# Substitutions in a nanobody against Bacillus subtilis YusD

The surface this nanobody covers on YusD, an SCP2 domain-containing protein from Bacillus subtilis, combines helices and loops. The helices are rich in leucine and aromatic residues, while the loops mix charged, polar and hydrophobic ones.

Target sequence: MEKAEVLEDEYQHLFLKPLLNASTLLITFQGEAEALTVSINEQGEMKKVSPPQTSNLTFYGNQTEIIDLLHGDISLQHLIQSGSLKVKGSFRALLKLEAILWLTNGFFQRILKN

Starting nanobody: DVQLVESGGGLVQAGGSLRLSCAASGFTVSDYLMYWGRQAPGKGREWVSGILTFANKAAYASSVKGRFTISRDNAKNTLYLQMNNLKPEDTALYYCAKVTRRRGIAYVYWGQGTQVTVSS

Predicted complex (target, then binder):
């Protein structure tokens, strides 16, 4: 009967650290007209970067669903399973992104505003 | 309505095993990040183990790694915690939790818990 509470930062770190490795991950979200590329380092720090020639992971879909995903309003698994989002790249990178999408607070919202 | 109902707790001797279950209703377990936490008497809540939605990728607290295994059965919509080689310090109320995200913030909803008591 308990109400939802904000996930504590310690739990985020404990989940993320075992999933991250020593290499930077480049992820592109390609909408119909616009693309967003982010880099994620081995500590889980994320920043928006200029689109590279290649990314470790690229998603193709419509702009609204990409925004909903990044806000956490719909899960990555749901969008891929429904066929609404196509993915190219390594399965290992996909697992890392899933953890990050579940566990980070505020980053993508700030990125989408800026 | 979202409900999480934990079961499988009880009294067990040190070195023994228990399997906890968390039956979920109102949502599909495989769609959400799920975890187990515990709270010993007079202590704060401690994260124990969590599982991602893809490929059963799991993480564990150092105090339980190698002894506890998290899993889920999607057909039964149920999360499990297999606890082996139990120690008196594992005595706690164990609860499962569902993580959700709304507008970039992660939220936790949890059940009422099941008591595990490990005697020496």
């Amino acid at each position: 009967m308990e109400k939802a509470e904000v996930l504590e930062d310690e739990y985020q770190h404990l989940f993320l650290k075992p999933l991250l490795n020593a290499s930077t991950l480049l992820i592109t979200f390609q909408g119909e007209a616009e693309a967003l590329t982010v880099s994620i380092n081995e500590q889980g720090e994320m920043k928006k970067v200029s689109p590279p020639q290649t990314s470790n992971l690229t998603f193709y879909g419509n702009q609204t669903e990409i925004i909903d995903l990044l806000h956490g309003d719909i899960s990555l698994q749901h969008l891929i399973q429904s066929g609404s989002l196509k993915v190219k790249g390594s399965f290992r990178a996909l697992l890392k992104l899933e953890a990050i999408l579940w566990l980070t607070n505020g980053f993508f919202q700030r990125i989408l505003k800026n | 309505d979202v409900q999480l109902v934990e079961s499988g707790g009880g009294l067990v001797q040190a070195g023994g095993s228990l399997r906890l279950s968390c039956a979920a209703s109102g949502f599909t377990v495989s769609d959400y990040l799920m975890y187990w936490g515990r709270q010993a008497p007079g202590k704060g809540r401690e994260w124990v183990s969590g599982i991602l939605t893809f490929a059963n990728k799991a993480a564990y607290a150092s105090s339980v790694k190698g002894r506890f295994t998290i899993s889920r059965d999607n057909a039964k919509n149920t999360l499990y915690l297999q606890m082996n080689n139990l120690k008196p310090e594992d005595t706690a109320l164990y609860y499962c939790a569902k993580v959700t995200r709304r507008r970039g913030i992660a939220y936790v909803y949890w059940g009422q818990g099941t008591q595990v008591t490990v005697s020496s």

Numbering runs sequentially along each chain and follows no antibody scheme. All structures and changes in binding are computed, not measured. Each step substitutes binder residues in the baseline, the best design so far, and is judged against it.

## Step 1: T53Y and A106F

Together, T53Y in CDR2 and A106F in CDR3 decrease the binder's predicted affinity. Both replace small side chains with aromatic rings, but neither the start nor the variant is placed reliably on the target, so contacts cannot explain the loss.

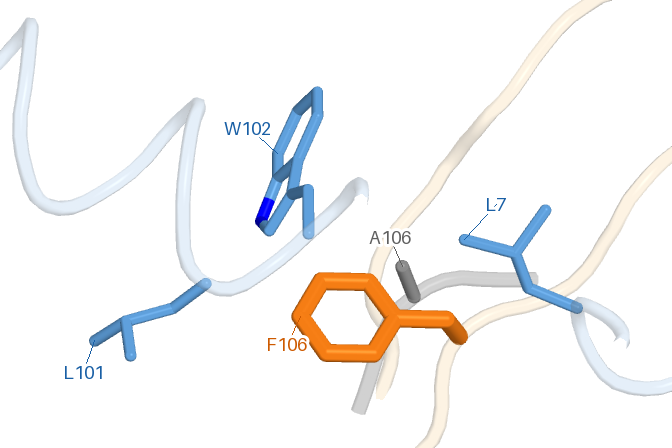
A106F near target L7, L101 and W102, with the old binder laid onto the new pose, the old side chain gray, the new one orange and target residues blue. Throughout, dashed lines are the polar contacts of just the one model drawn; some don't hold up in repeat predictions, and the text doesn't count them.

## Step 2: Y107N

In this model, Y107N appears to leave the nanobody worse at binding. A CDR3 aromatic ring becomes a small amide, and the binding geometry remains uncertain.

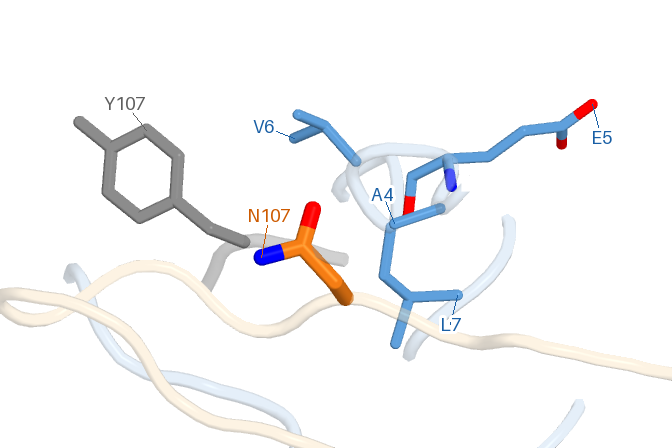
Y107N beside target A4, E5, V6 and L7.

## Step 3: L33W and G50M

The variant with L33W in CDR1 and G50M in CDR2 is predicted to bind worse. Both add bulk, but their effects are not separated and there is no dependable structure to interpret.

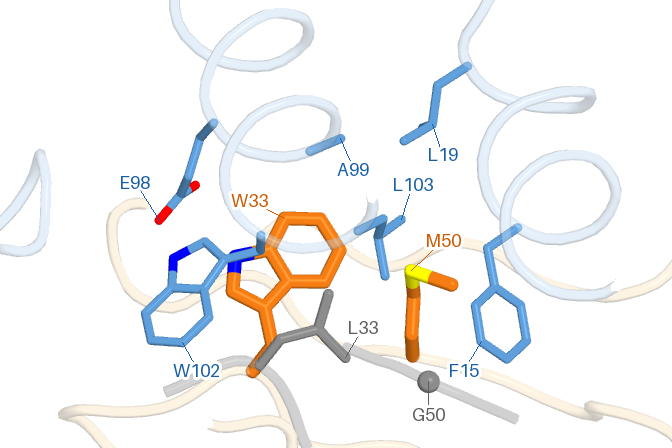
L33W and G50M with target F15, L19, W102 and L103.

## Step 4: I51F and V108I

Combining I51F in CDR2 with V108I in CDR3 lowers the computed affinity. Two hydrophobic side chains grow, and the binder's placement stays unresolved.

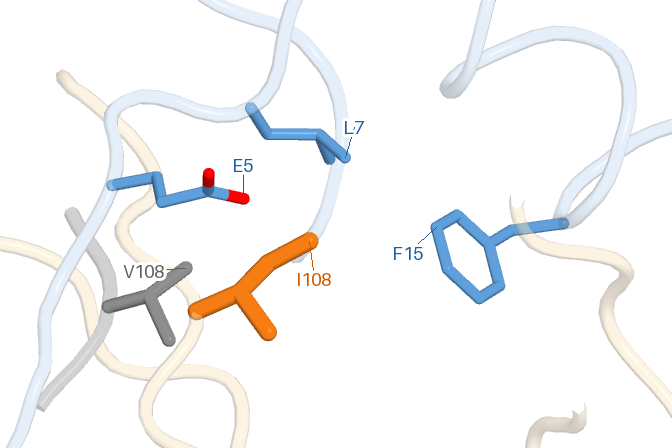
V108I near target E5, L7 and F15.

## Step 5: T53H and R101Y

T53H with R101Y appears to leave the modelled binder worse at binding. CDR2 gains an imidazole and CDR3 loses a positive charge, again without trustworthy contacts. The start remains the baseline.

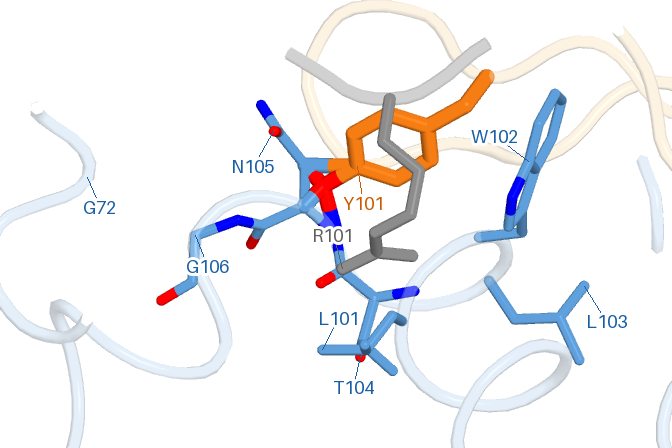
R101Y with target G72, L101, W102 and T104.

## Step 6: A106S

The A106S variant is expected to bind better and becomes the baseline. The complex now has a well-defined arrangement. In CDR3, S106 rests against target L7, and its backbone hydrogen-bonds to target L7 and N105. Its hydroxyl bonds to the backbone of target W102. Alanine cannot make that side-chain bond, which plausibly helps settle the loop.

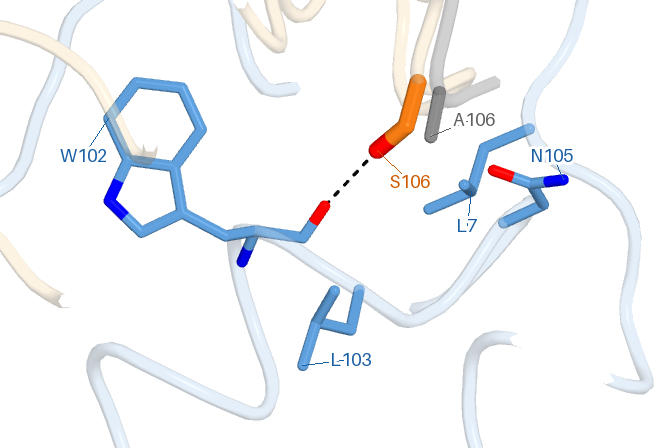
A106S among target L7, W102, L103 and N105.

## Step 7: R101I

R101I in CDR3 decreases the predicted affinity and is dropped. The arginine hydrogen-bonds to the backbone of target L101, W102 and T104. Isoleucine still touches target G72 and W102 but makes none of these bonds. Gains elsewhere, including binder F54 against target I80, apparently do not compensate.

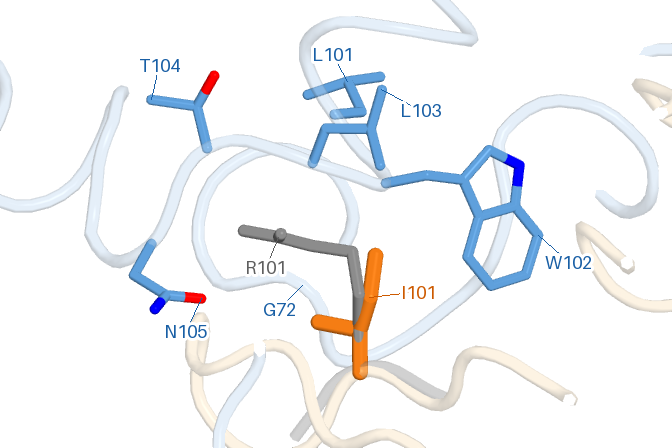
R101I facing target G72, L101, W102 and T104.

## Step 8: I105Q and V108Y

In this model, I105Q and V108Y leave the nanobody far worse at binding. In the baseline's CDR3, I105 contacts target V6 and N105, while V108 touches target L7 and pairs its backbone with that of target E5. The variant cannot be placed with confidence. Lost hydrophobic contact or crowding by tyrosine could be responsible, and neither substitution is kept.

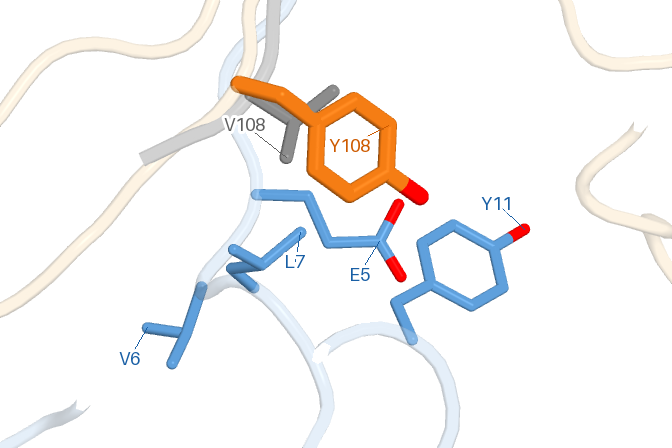
V108Y alongside target E5, V6, L7 and Y11.

## Step 9: L33K and K57W

The variant carrying L33K and K57W is predicted to bind far worse and is set aside. Beforehand, binder L33 sits against target F15, W102 and L103, and K57 in CDR2 touches target L19. Afterwards no reliable arrangement emerges. A charge in that hydrophobic patch is a likely cost, though the bulky tryptophan may contribute.

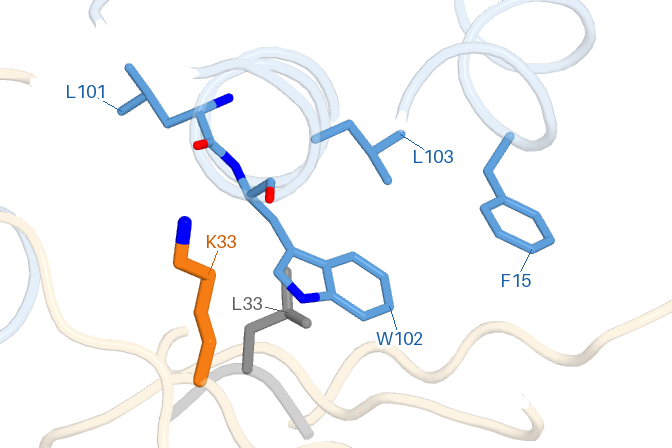
L33K with target F15, L101, W102 and L103.

## Step 10: F54L and G104L

F54L in CDR2 and G104L in CDR3 together increase the computed affinity, and both join the baseline. Binder L54 keeps the phenylalanine's contacts with target L76, Q77 and E98, including a backbone hydrogen bond to the glutamate, while trading target F91 and L95 for L94.

Binder L104 preserves glycine's backbone bonds with target H71 and G106 and adds packing against target H71, F108, Q109 and L112. That extra buried surface could explain the gain, but neither substitution is tested alone.

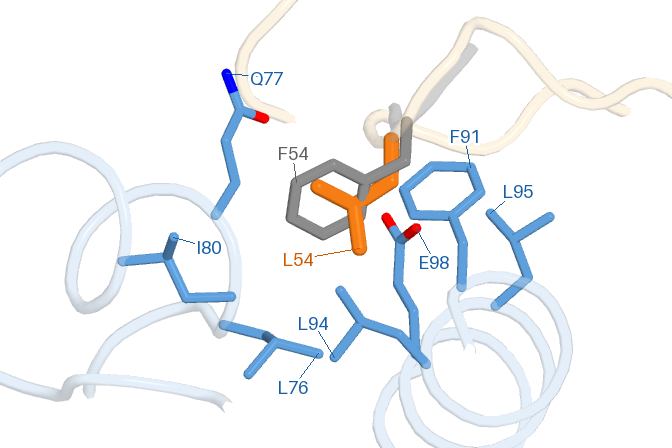
F54L amid target L76, Q77, F91, L94, L95 and E98.

## Step 11: K57Y

K57Y appears to leave the modelled binder about as good at binding, so lysine stays. Either side chain lies against target L19 and L95, suggesting that a ring offers little over lysine's aliphatic stem. Shifts elsewhere may cancel out: binder D31 gains a hydrogen bond to target H78, for example, while binder L104 loses target L112.

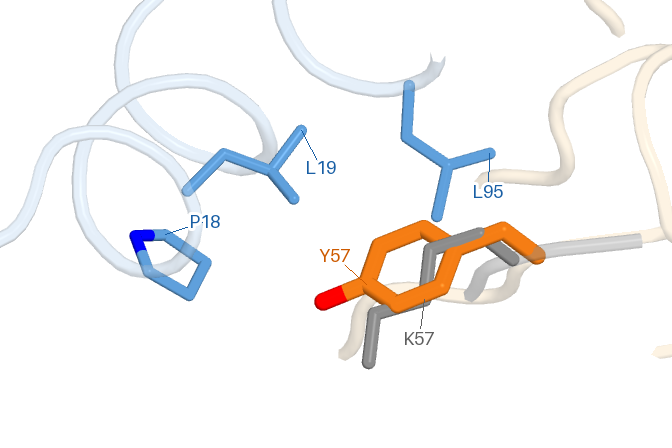
K57Y near target P18, L19 and L95.

## Step 12: R101Y

The R101Y variant is expected to bind far worse, and arginine is retained. In the baseline it touches target G72 and L101 and bonds to the backbone of target L101 and T104. With tyrosine, the whole complex becomes uncertain. A rigid ring presumably cannot replace arginine's flexible reach and multiple hydrogen-bond donors.

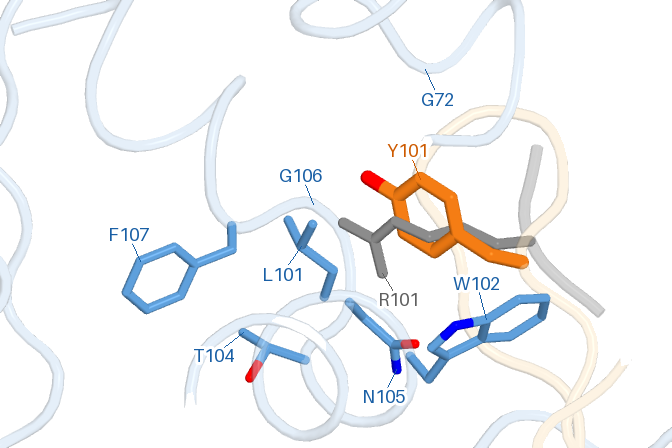
R101Y beside target G72, L101, T104 and F107.

## Step 13: L33F

L33F raises the predicted affinity and is carried forward. In the current baseline, leucine touches only target W102 and L103, whereas phenylalanine also reaches target F15. Elsewhere, binder L52 gains contact with target L95, and binder K57 loses target L19. The ring probably fills this aromatic patch more completely. Larger need not be better, since tryptophan here, paired with G50M, fares worse in step 3.

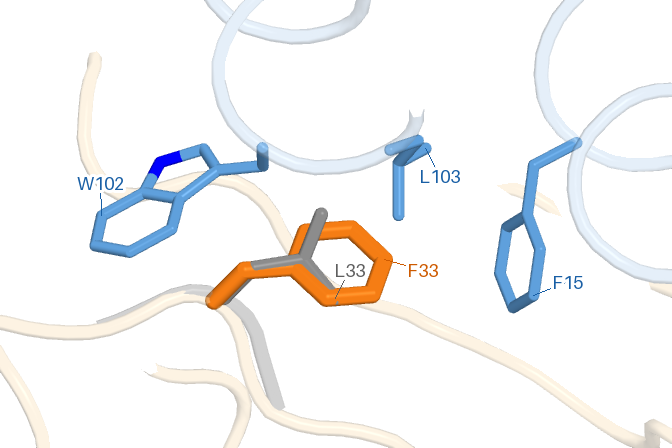
L33F with target F15, W102 and L103.

## Step 14: S106P

In this model, S106P leaves the nanobody far worse at binding, so serine stays. Proline keeps the contact and backbone bond with target L7 and lies against target L103, T104 and N105, but the hydrogen bonds to target W102 and N105 disappear. Proline lacks both a hydroxyl and a backbone NH, and added packing seems a poor substitute. Among other shifts, binder D1 approaches the like-charged target E2, which may add to the penalty.

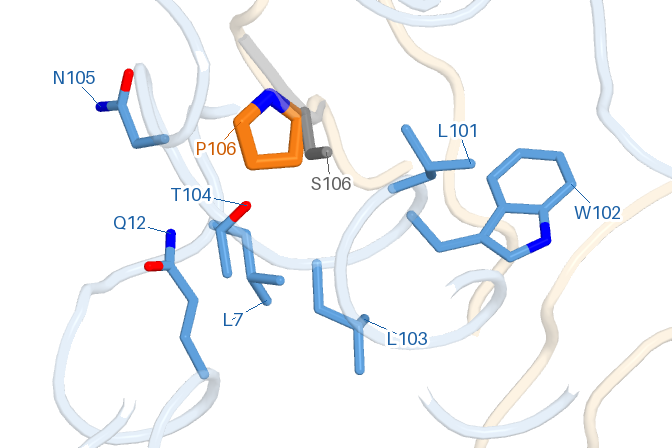
S106P among target L7, W102, L103, T104 and N105.

## The design with L33F, F54L, G104L and A106S

The best design overall comes from step 13. It has a confidently modelled interface and is predicted to bind far better than the start.

Final sequence: DVQLVESGGGLVQAGGSLRLSCAASGFTVSDYFMYWGRQAPGKGREWVSGILTLANKAAYASSVKGRFTISRDNAKNTLYLQMNNLKPEDTALYYCAKVTRRRLISYVYWGQGTQVTVSS

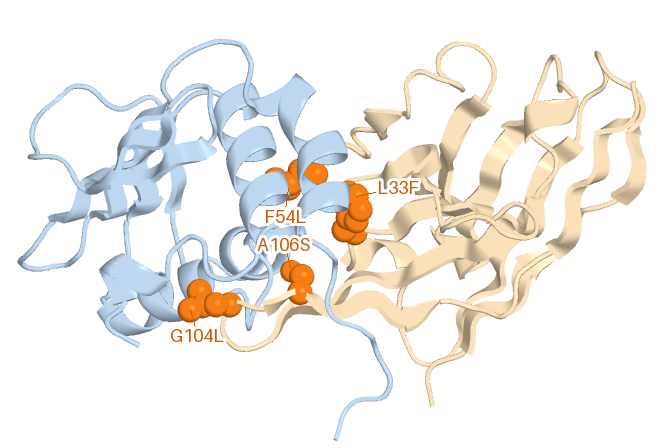
The whole final complex, with the target pale blue, the binder pale orange and side chains that differ from the start as orange spheres.

## What YusD asks of a binder

The predictions favor a CDR3 that hydrogen-bonds to the target's backbone, with arginine at binder position 101 and a small hydroxyl-bearing serine at 106. Binder residues 104, 106 and 108 add backbone-to-backbone bonds with the target's loops.

Around this network, they favor hydrophobic packing, most clearly phenylalanine at binder position 33 against target F15, W102 and L103. Leucines at binder positions 54 and 104 are supported as a pair, while 57 accepts lysine or tyrosine. Binder T53 supplies hydrogen bonds to target Q77 and E98, and framework R45 forms a salt bridge with target E5, though neither is tested alone.

The predictions disfavor trading hydrogen bonds for bulk, as with isoleucine or tyrosine at binder position 101 and proline at 106. Asparagine in place of binder Y107, which contacts target E5 and V6 in the final complex, is also unfavorable. Lysine at binder position 33, glutamine at 105 and tyrosine at 108 merit caution, although that evidence comes only from paired substitutions.